# Side-chain changes in a minibinder designed against a Limnobacter globin

The target was a globin from Limnobacter sp. CACIAM 66H1.

Target sequence: MKSIRSFVAAIAIIMSIPLSAQAGSEKSLYEQLGGKESIRTVMDDFVVRLKADPRIGDQFAATNADRLASQLTDQVCEAAGGPCKYVGLDMKAAHAGMTITKAHFNALVEVLQVSMNAHSVPFDVQLEVLSMLAPMHRDVITVR

Starting binder, 80 residues: EEEEEEKEEEAIRLYEEILELIEEIEEEFPDDDFVDILGWFARNYYNQVEKEDGKEAVKNFRKLKKFVEKKRKELKKAQQ

Backbone model:
Amino acid sequence: MKSIRSFVAAIAIIMSIPLSAQAGSEKSLYEQLGGKESIRTVMDDFVVRLKADPRIGDQFAATNADRLASQLTDQVCEAAGGPCKYVGLDMKAAHAGMTITKAHFNALVEVLQVSMNAHSVPFDVQLEVLSMLAPMHRDVITVR
Amino acid sequence: EEEEEEKEEEAIRLYEEILELIEEIEEEFPDDDFVDILGWFARNYYNQVEKEDGKEAVKNFRKLKKFVEKKRKELKKAQQ
């Protein structure tokens, strides 16, 4: 009767462990940001501040504000675990004609934080956004 | 007030601890893109927090420290 032990082991391996009914799911960064509308509101604010910033605004002088905000919203939404898809150029291609230094990128992060503060995004959520955006650092910076 | 002064001193201690941790991470991961941003952010964040009361500063520095520690763990795991 050796097959009984093997049969039980196989059944145990096949069973997947679902999330508990009580939890449903842990809140995603997308949900913590308040969904697509909240992200868009922050991005609209960010684009205004970005274009007005004396450190980096010239880089975006010709950029359409509504399109930039829409693309940023989709990018953040997708990266945060939301239902959106970013369909624009990859970050290296999108910034290929720009002269963006490390100092410019750091200023961009500061401006984004100001926009998130203005819209009451909790500090710990802001840190998760920073972590989500950090991989773009090398692809956005065009001048070392 | 006495509580505010105690919180301000705790915030300074936390900030110094965060800077030491950041320096360690910068040595461990000298070419990591996030470590560059994190180091800049941590060093500049203190100037922003000076405009907050000490209680809020402690709260945010505790969150920042926990975040940096979490990120250090994630970076070490990714090295495998």
């Amino acid at each position: 009767m050796k097959s009984i032990r093997s049969f039980v082991a196989a059944i145990a391996i096949i069973m997947s462990i679902p999330l508990s009914a009580q939890a449903g799911s842990e809140k995603s960064l997308y949900e913590q940001l308040g969904g697509k509308e909240s992200i868009r509101t922050v991005m609209d604010d960010f684009v205004v501040r970005l274009k007005a910033d004396p450190r980096i605004g010239d880089q975006f002088a010709a950029t359409n504000a509504d399109r930039l905000a829409s693309q940023l919203t989709d990018q953040v939404c997708e990266a945060a675990g939301g239902p959106c898809k970013y369909v624009g150029l990859d970050m290296k291609a999108a910034h290929a004609g720009m002269t963006i230094t490390k100092a410019h990128f750091n200023a961009l992060v500061e401006v984004l934080q100001v926009s998130m503060n203005a819209h009451s995004v909790p500090f710990d959520v802001q840190l998760e956004v920073l972590s989500m955006l950090a991989p773009m650092h090398r692809d956005v910076i065009t001048v070392r | 007030e006495e509580e505010e002064e105690e919180k301000e001193e705790e915030a300074i201690r936390l900030y110094e601890e965060i800077l030491e941790l950041i320096e360690e991470i910068e040595e461990e991961f000298p070419d990591d893109d996030f470590v560059d941003i994190l180091g800049w952010f941590a060093r500049n964040y203190y100037n922003q927090v000076e405009k907050e009361d000490g209680k809020e500063a402690v709260k945010n520095f505790r969150k920042l420290k926990k975040f940096v520690e979490k990120k250090r763990k994630e970076l070490k795991k990714a090295q495998q």

All structures and binding changes described here were predicted by computer, and none was measured.

(1) The first mutant, D33W/I37W/W40N/N60L, ranked worse than the starting design, which remained the baseline. In the binder, loop residue Asp33 had touched target His137, and Ile37 and Trp40 of helix 2 had met target Phe105/His137 and Asn106/Glu110, respectively. Asn60 of helix 3 had rested on target Phe123. The mutant could not be placed reliably, and no one change could be blamed.

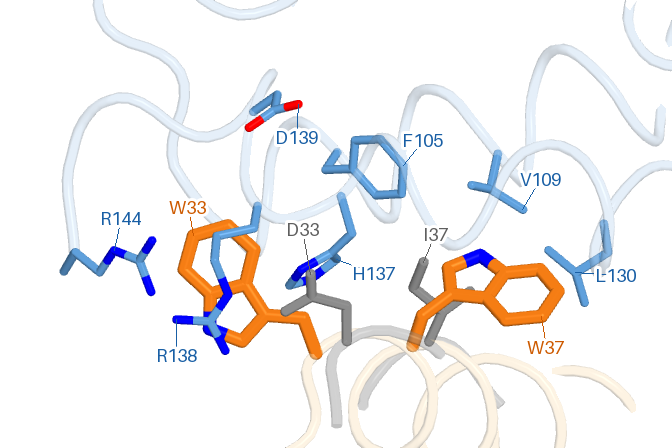
D33W and I37W laid onto the starting pose near target Phe105 and His137, with old side chains gray, new ones orange and target residues blue. These views use one predicted model apiece and draw its polar contacts as dashes; a bond that most other predictions lack is treated as absent in the text.

(2) N60D left predicted binding essentially unchanged and was not kept. Aspartate, nearly the same shape as asparagine, lay against target Phe123 just as before, and its charge appeared to be tolerated.

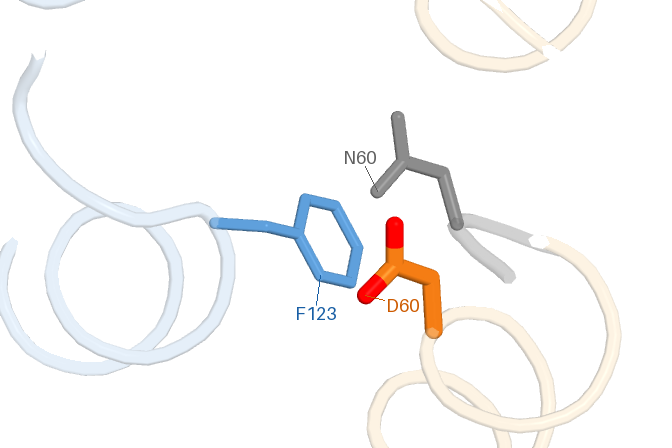
N60D beside target Phe123.

(3) With W40N alone, the modelled interface improved, and this mutant became the baseline. The tryptophan had covered target Asn106 and Glu110, whereas the asparagine only grazed Asn106. Two hydrogen bonds appeared, from binder Asp36 to target Asn106 and from the backbone of binder Phe41 to target Gln113. Removing a bulky ring from this polar patch may have let helix 2 seat better.

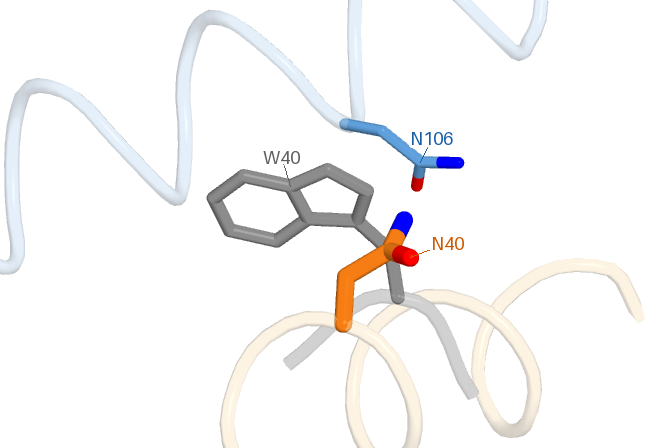
W40N near target Asn106, with the old binder laid onto the new pose.

(4) D32N/D33R/N44H/L64N was predicted to destabilize the complex severely, and no dependable pose emerged. Binder Asp32 had made no lasting contact, but Asp33 had touched target His137, Asn44 in helix 2 had hydrogen-bonded to target Gln113, and Leu64 in helix 3 had rested on target Phe123. Losing that hydrogen bond or the nonpolar leucine could have contributed, as could the loop's lost negative charge.

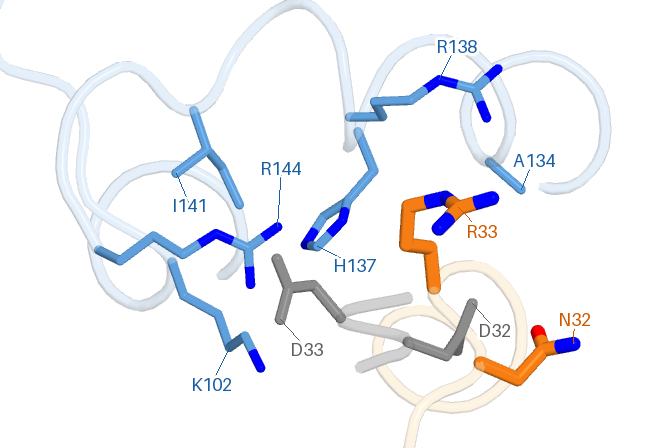
D33R and D32N near target Lys102, His137, Arg138 and Arg144.

(5) The modelled interface deteriorated with D36E/L38Y/F41V/Q48K, all in helix 2. Binder Phe41 had spanned target Gln113, Phe123, Gln126, Leu127 and Leu130, but valine reached only the first two. Binder Glu36 kept the hydrogen bond to target Asn106 and lost the salt bridge to Lys102, while positions 38 and 48 stayed marginal. Lost nonpolar coverage at 41 was a plausible cause, though it was not isolated.

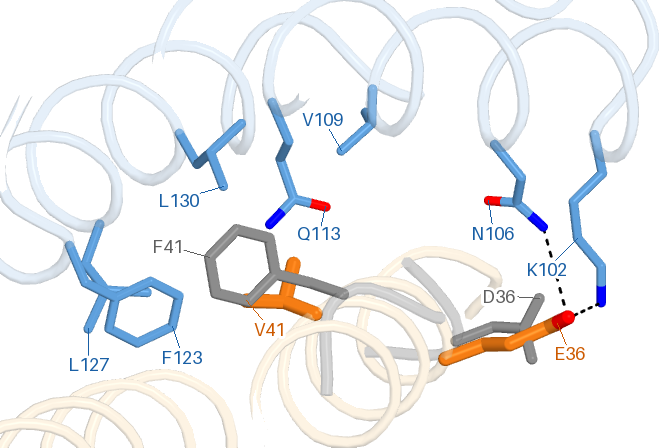
F41V and D36E with target Lys102, Asn106, Phe123, Leu127 and Leu130.

(6) D36Y/I37L/N40Q/Y45F ranked below the baseline. Binder Tyr36 still touched target Lys102, but without the salt bridge or the hydrogen bond to target Asn106, which now bonded to binder Gln40. Binder Leu37 kept target Phe105 and traded Val109 for His137, and Phe45 stayed on target Phe123. The backbone bond from binder Phe41 to target Gln113 disappeared, suggesting that helix 2 had shifted.

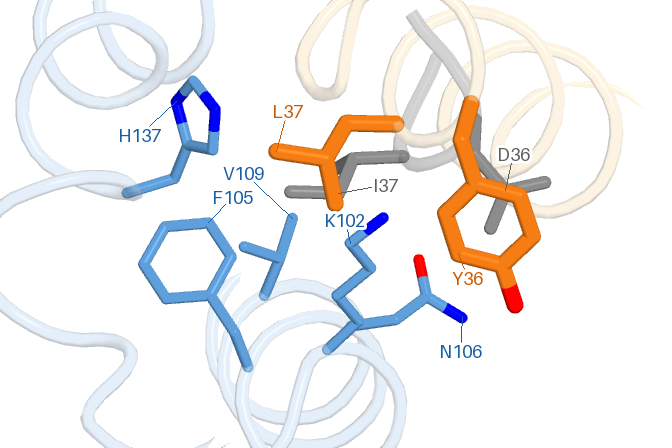
I37L and D36Y with target Lys102, Phe105, Asn106, Val109 and His137.

(7) F67I, in helix 3, reduced predicted binding. The phenylalanine had lain across target Leu127 and Ser131, and the smaller isoleucine reached only Leu127. Binder Leu38 and Lys63 gained contacts, but binder Leu64 left target Phe123 and the backbone bond to target Gln113 was lost. With leucine at 64, the ring at 67 apparently helped hold the helices in position.

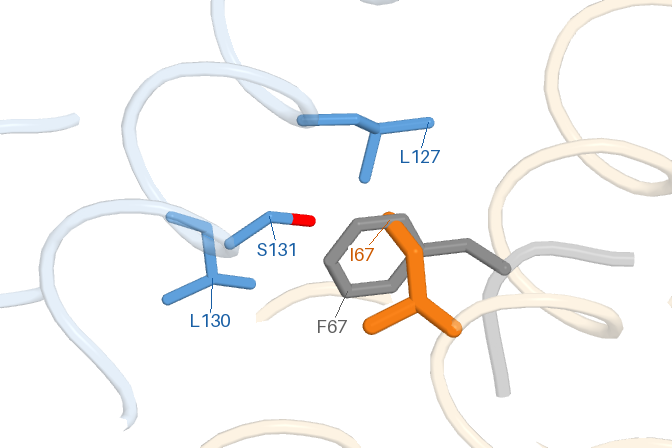
F67I with target Leu127, Leu130 and Ser131.

(8) The single change L64K ranked far worse. The leucine had sat against target Phe123, and with lysine the binder had no credible placement. The likely reason was the cost of burying a charge beside a nonpolar surface.

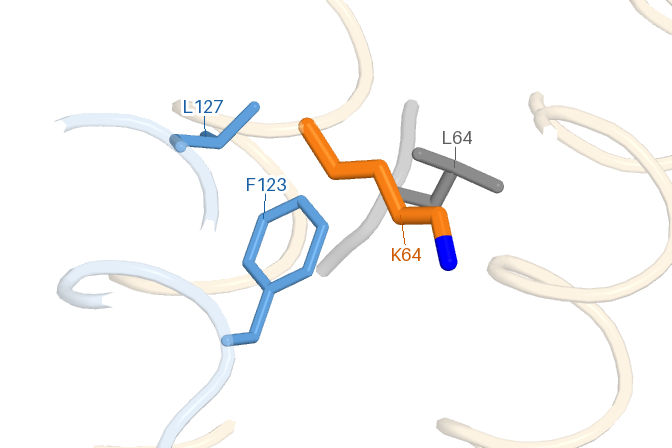
L64K with target Phe123 and Leu127.

(9) Predicted binding fell sharply for N60S/K71M, whose pose was uncertain. Binder Asn60 had touched target Phe123, while Lys71, farther along helix 3, had no regular partner. Serine may have been too short to preserve the contact that aspartate kept, but these modest contacts did not explain so large a loss.

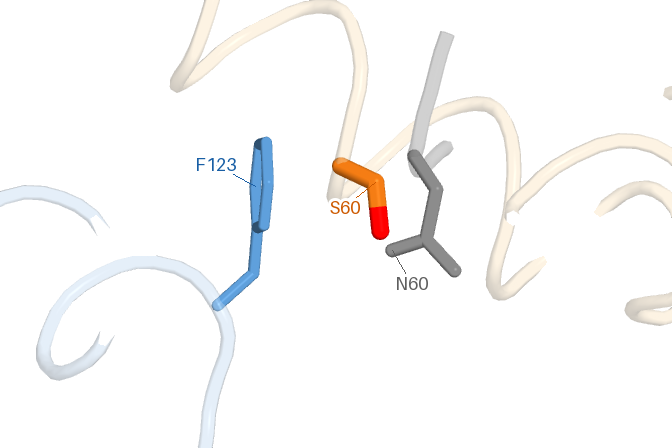
N60S beside target Phe123.

(10) D36Q ranked about level with the baseline and was not adopted. The aspartate had formed a salt bridge with target Lys102 and a hydrogen bond with target Asn106, whereas glutamine merely brushed both. These polar links therefore seemed to add little, perhaps because water competes for them.

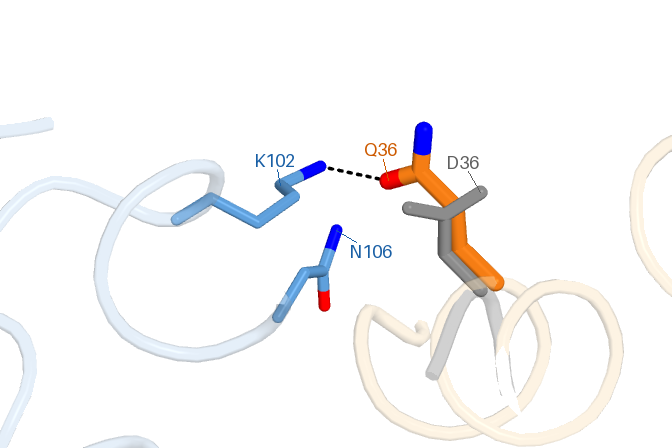
D36Q with target Lys102 and Asn106.

(11) With F41R/N44Q, the modelled interface deteriorated greatly. Binder Arg41 still touched target Gln113 and Phe123 and hydrogen-bonded to Gln126, but it gave up Leu127 and Leu130. Binder Gln44 retained target Glu110, and neither position kept its hydrogen bond to target Gln113. As with valine at 41, the uncovered leucines suggested that the site favored a broad nonpolar side chain.

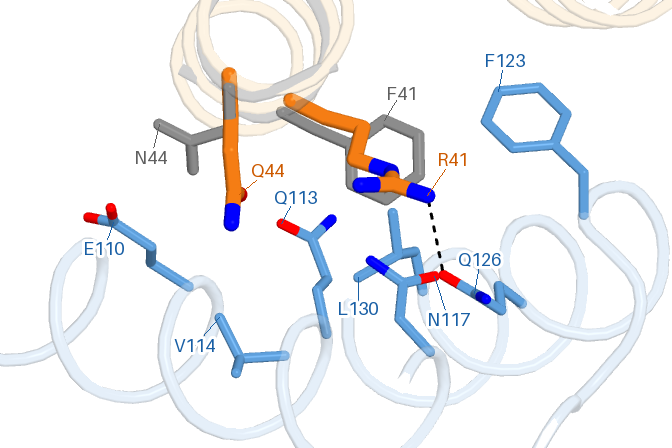
F41R and N44Q with target Glu110, Gln113, Phe123, Gln126 and Leu130.

(12) D33Y/F34I/I37Y/L38W was predicted to destabilize the complex. Binder Tyr33 remained on target His137, and Tyr37 extended beyond target Phe105 and Val109 to Leu130 and Ala134, hydrogen-bonding to the Leu130 backbone. However, binder Ile34 lost the phenylalanine's hold on those last two residues, and Trp38 found no steady partner. The ring at 37 apparently took over the old footprint of Phe34 without net benefit.

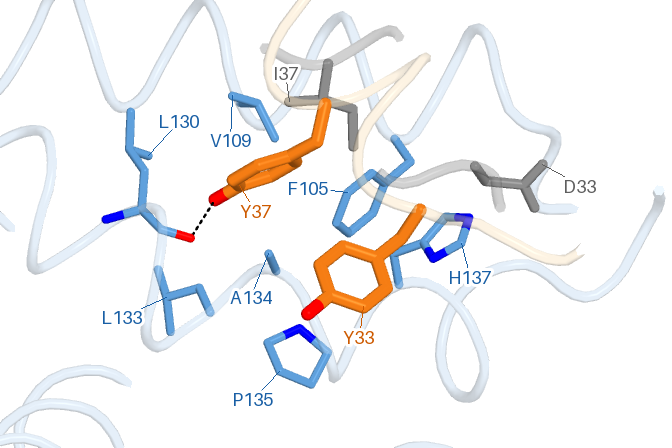
I37Y and D33Y with target Phe105, Val109, Leu130, Ala134 and His137.

(13) L38F/F41N/Y45A/F67H ranked much worse and yielded no trustworthy pose. Binder Leu38 had only skimmed target Leu130, but Phe41, Tyr45 and Phe67 had together covered target Phe123, Leu127 and Leu130. Making those three smaller or more polar probably stripped away much of the hydrophobic contact.

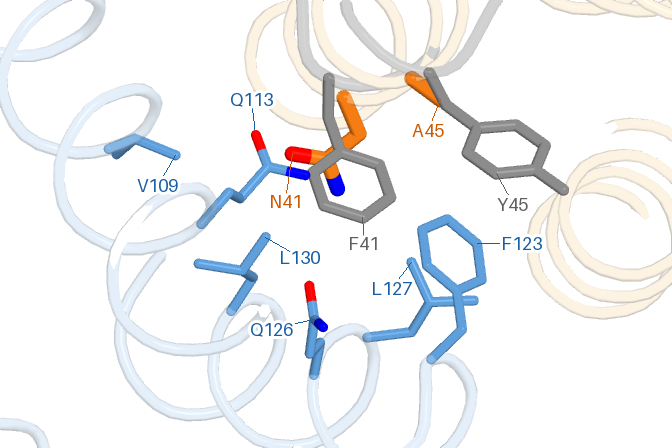
F41N and Y45A with target Gln113, Phe123, Leu127 and Leu130.

(14) For D31N/N60I/L64M/Q79N, predicted binding was strongly reduced. Binder Ile60 and Met64 both still met target Phe123, and position 79 stayed out of contact. Loop position 31 lost its backbone hydrogen bond to target Arg138. Although binder Tyr45 gained a bond to target Gln126, helix 2 lost its bonds to target Asn106 and Gln113, and binder Phe34 left target Leu130. The loosening was widespread and could not be traced to one change.

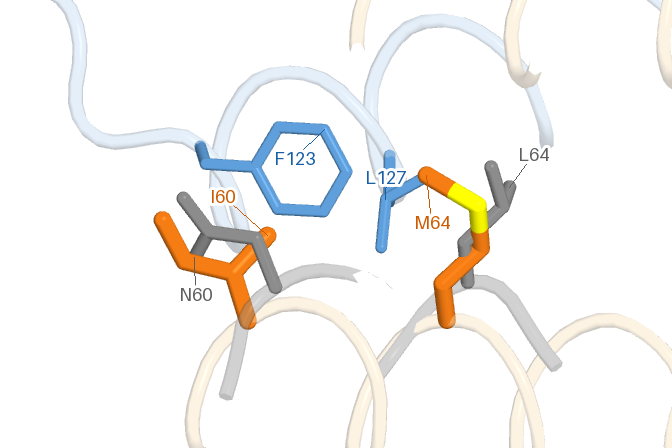
L64M and N60I with target Phe123 and Leu127.

(15) I37R alone was predicted to destabilize the complex markedly, leaving the binder's position unresolved. The isoleucine had fitted against target Phe105 and Val109. A long, charged side chain presumably suited that nonpolar spot poorly, and nearby target Lys102 may have repelled it.

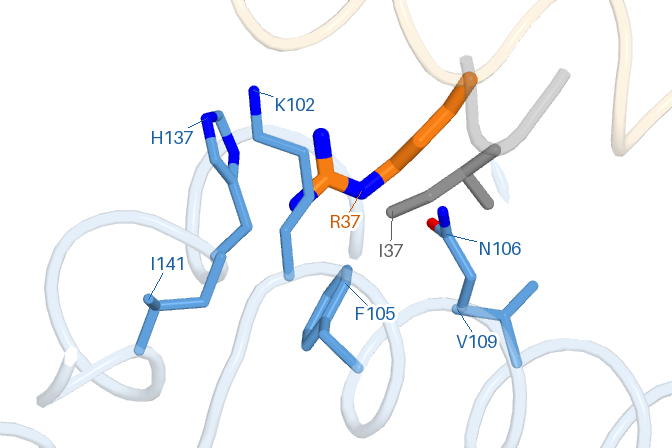
I37R with target Lys102, Phe105, Val109 and His137.

(16) V35A/I37T/L38M/K71Y ranked better and became the baseline. Binder Thr37, β-branched like isoleucine, preserved the contacts with target Phe105 and Val109 and added a hydrogen bond to Asn106. Binder Tyr71 reached target Ala134, and Phe34 spread onto target Phe105 and Leu133. Binder Ala35 made no steady contact, and Met38 stayed marginal. The new contacts could account for the gain, but the four changes were not separated.

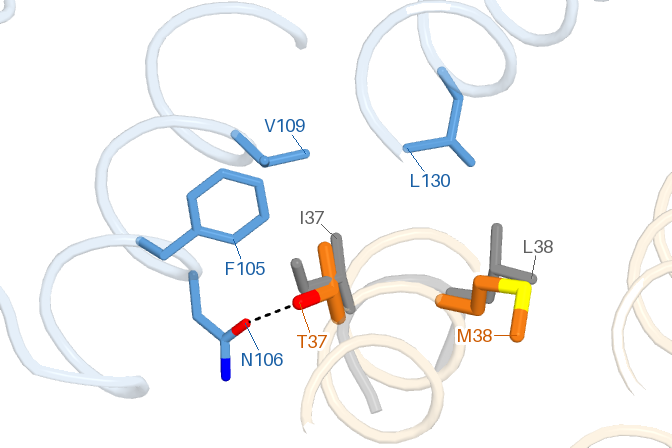
I37T and L38M with target Phe105, Asn106, Val109 and Leu130.

(17) Predicted binding improved with L64F/F67I, and the pair was carried forward. Leu64 had touched only target Phe123, whereas Phe64 also covered Leu127 and Leu130. Position 67 moved from target Leu130 and Ser131 to Leu127, and binder Phe41 gained target Val109 and Met116. Binder Lys63 exchanged its salt bridge to target Asp124 for a bond to that residue's backbone. Because F67I alone had ranked worse on an earlier baseline, the ring at 64 probably compensated for it, although L64F was never tested alone.

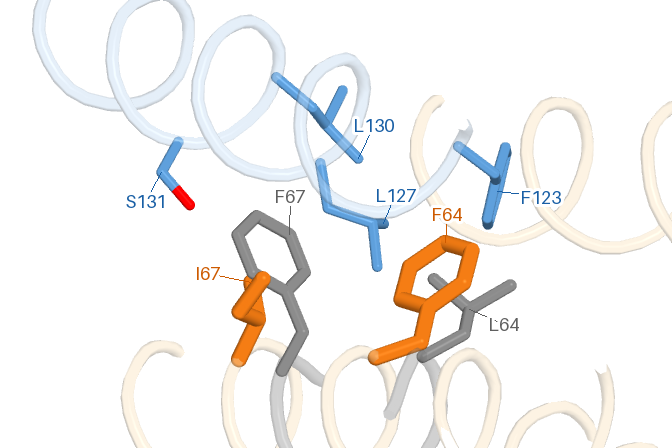
L64F and F67I with target Phe123, Leu127, Leu130 and Ser131.

(18) D36E/Y46R made no appreciable difference to predicted binding and was set aside. Binder Glu36 gained a salt bridge with target Lys102 but lost the hydrogen bond to Asn106, and position 46 stayed off the interface. Binder Gln48 lost its bond to target Asn117, and binder Glu56 came near the like-charged target Asp124. Position 36 again appeared tolerant of different polar side chains.

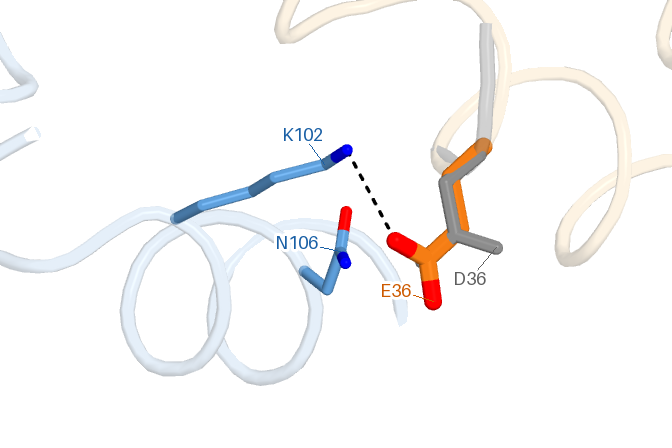
D36E with target Lys102 and Asn106.

(19) E56T/A78E ranked alongside the baseline, which was retained. Neither helix 3 position had made steady contact before, and Thr56 made none. Binder Glu78 formed a salt bridge with target Arg138, while the bond from binder Gln48 to target Asn117 was lost. The peripheral ion pair brought no evident net gain.

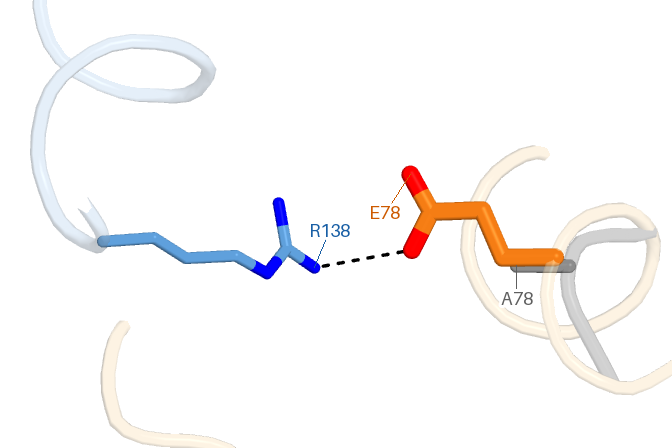
A78E with target Arg138.

The best design was mutant 17, carrying V35A, I37T, L38M, W40N, L64F, F67I and K71Y. It ranked far better than the start, and its interface was predicted with confidence.

Final binder: EEEEEEKEEEAIRLYEEILELIEEIEEEFPDDDFADTMGNFARNYYNQVEKEDGKEAVKNFRKFKKIVEKYRKELKKAQQ

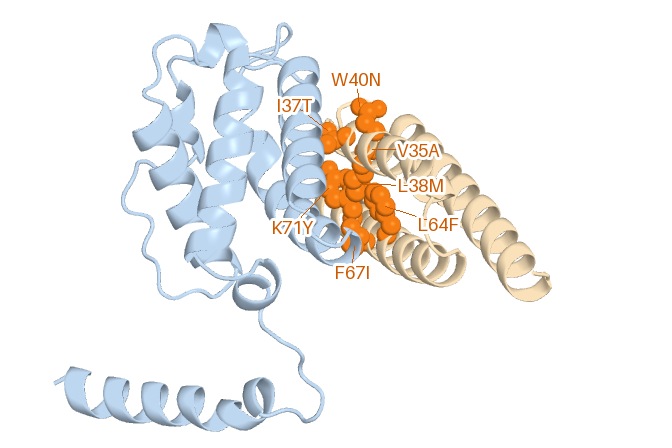
The final complex, with the target pale blue, the binder pale orange and side chains that differ from the start as orange spheres.

Overall, the predictions favored aromatic coverage of the target's nonpolar surface. Binder Phe41 and Phe64 shared target Phe123, Leu127 and Leu130, flanked by Tyr45 and Ile67, while binder Phe34 covered target Phe105, Leu130, Leu133, Ala134 and His137. At binder position 37, a compact, β-branched residue suited target Phe105 and Val109. At 40, asparagine was preferred to tryptophan. Hydrogen bonds from binder Asp36 and Thr37 to target Asn106, and from binder Asn44 and the Phe41 backbone to target Gln113, bordered this core, whereas the salt bridges tested at 36 and 78 mattered little. The predictions argued against a positive charge at 37 or 64, against shrinking 67 while 64 remained leucine and, from combined changes only, against small or polar replacements for Phe41.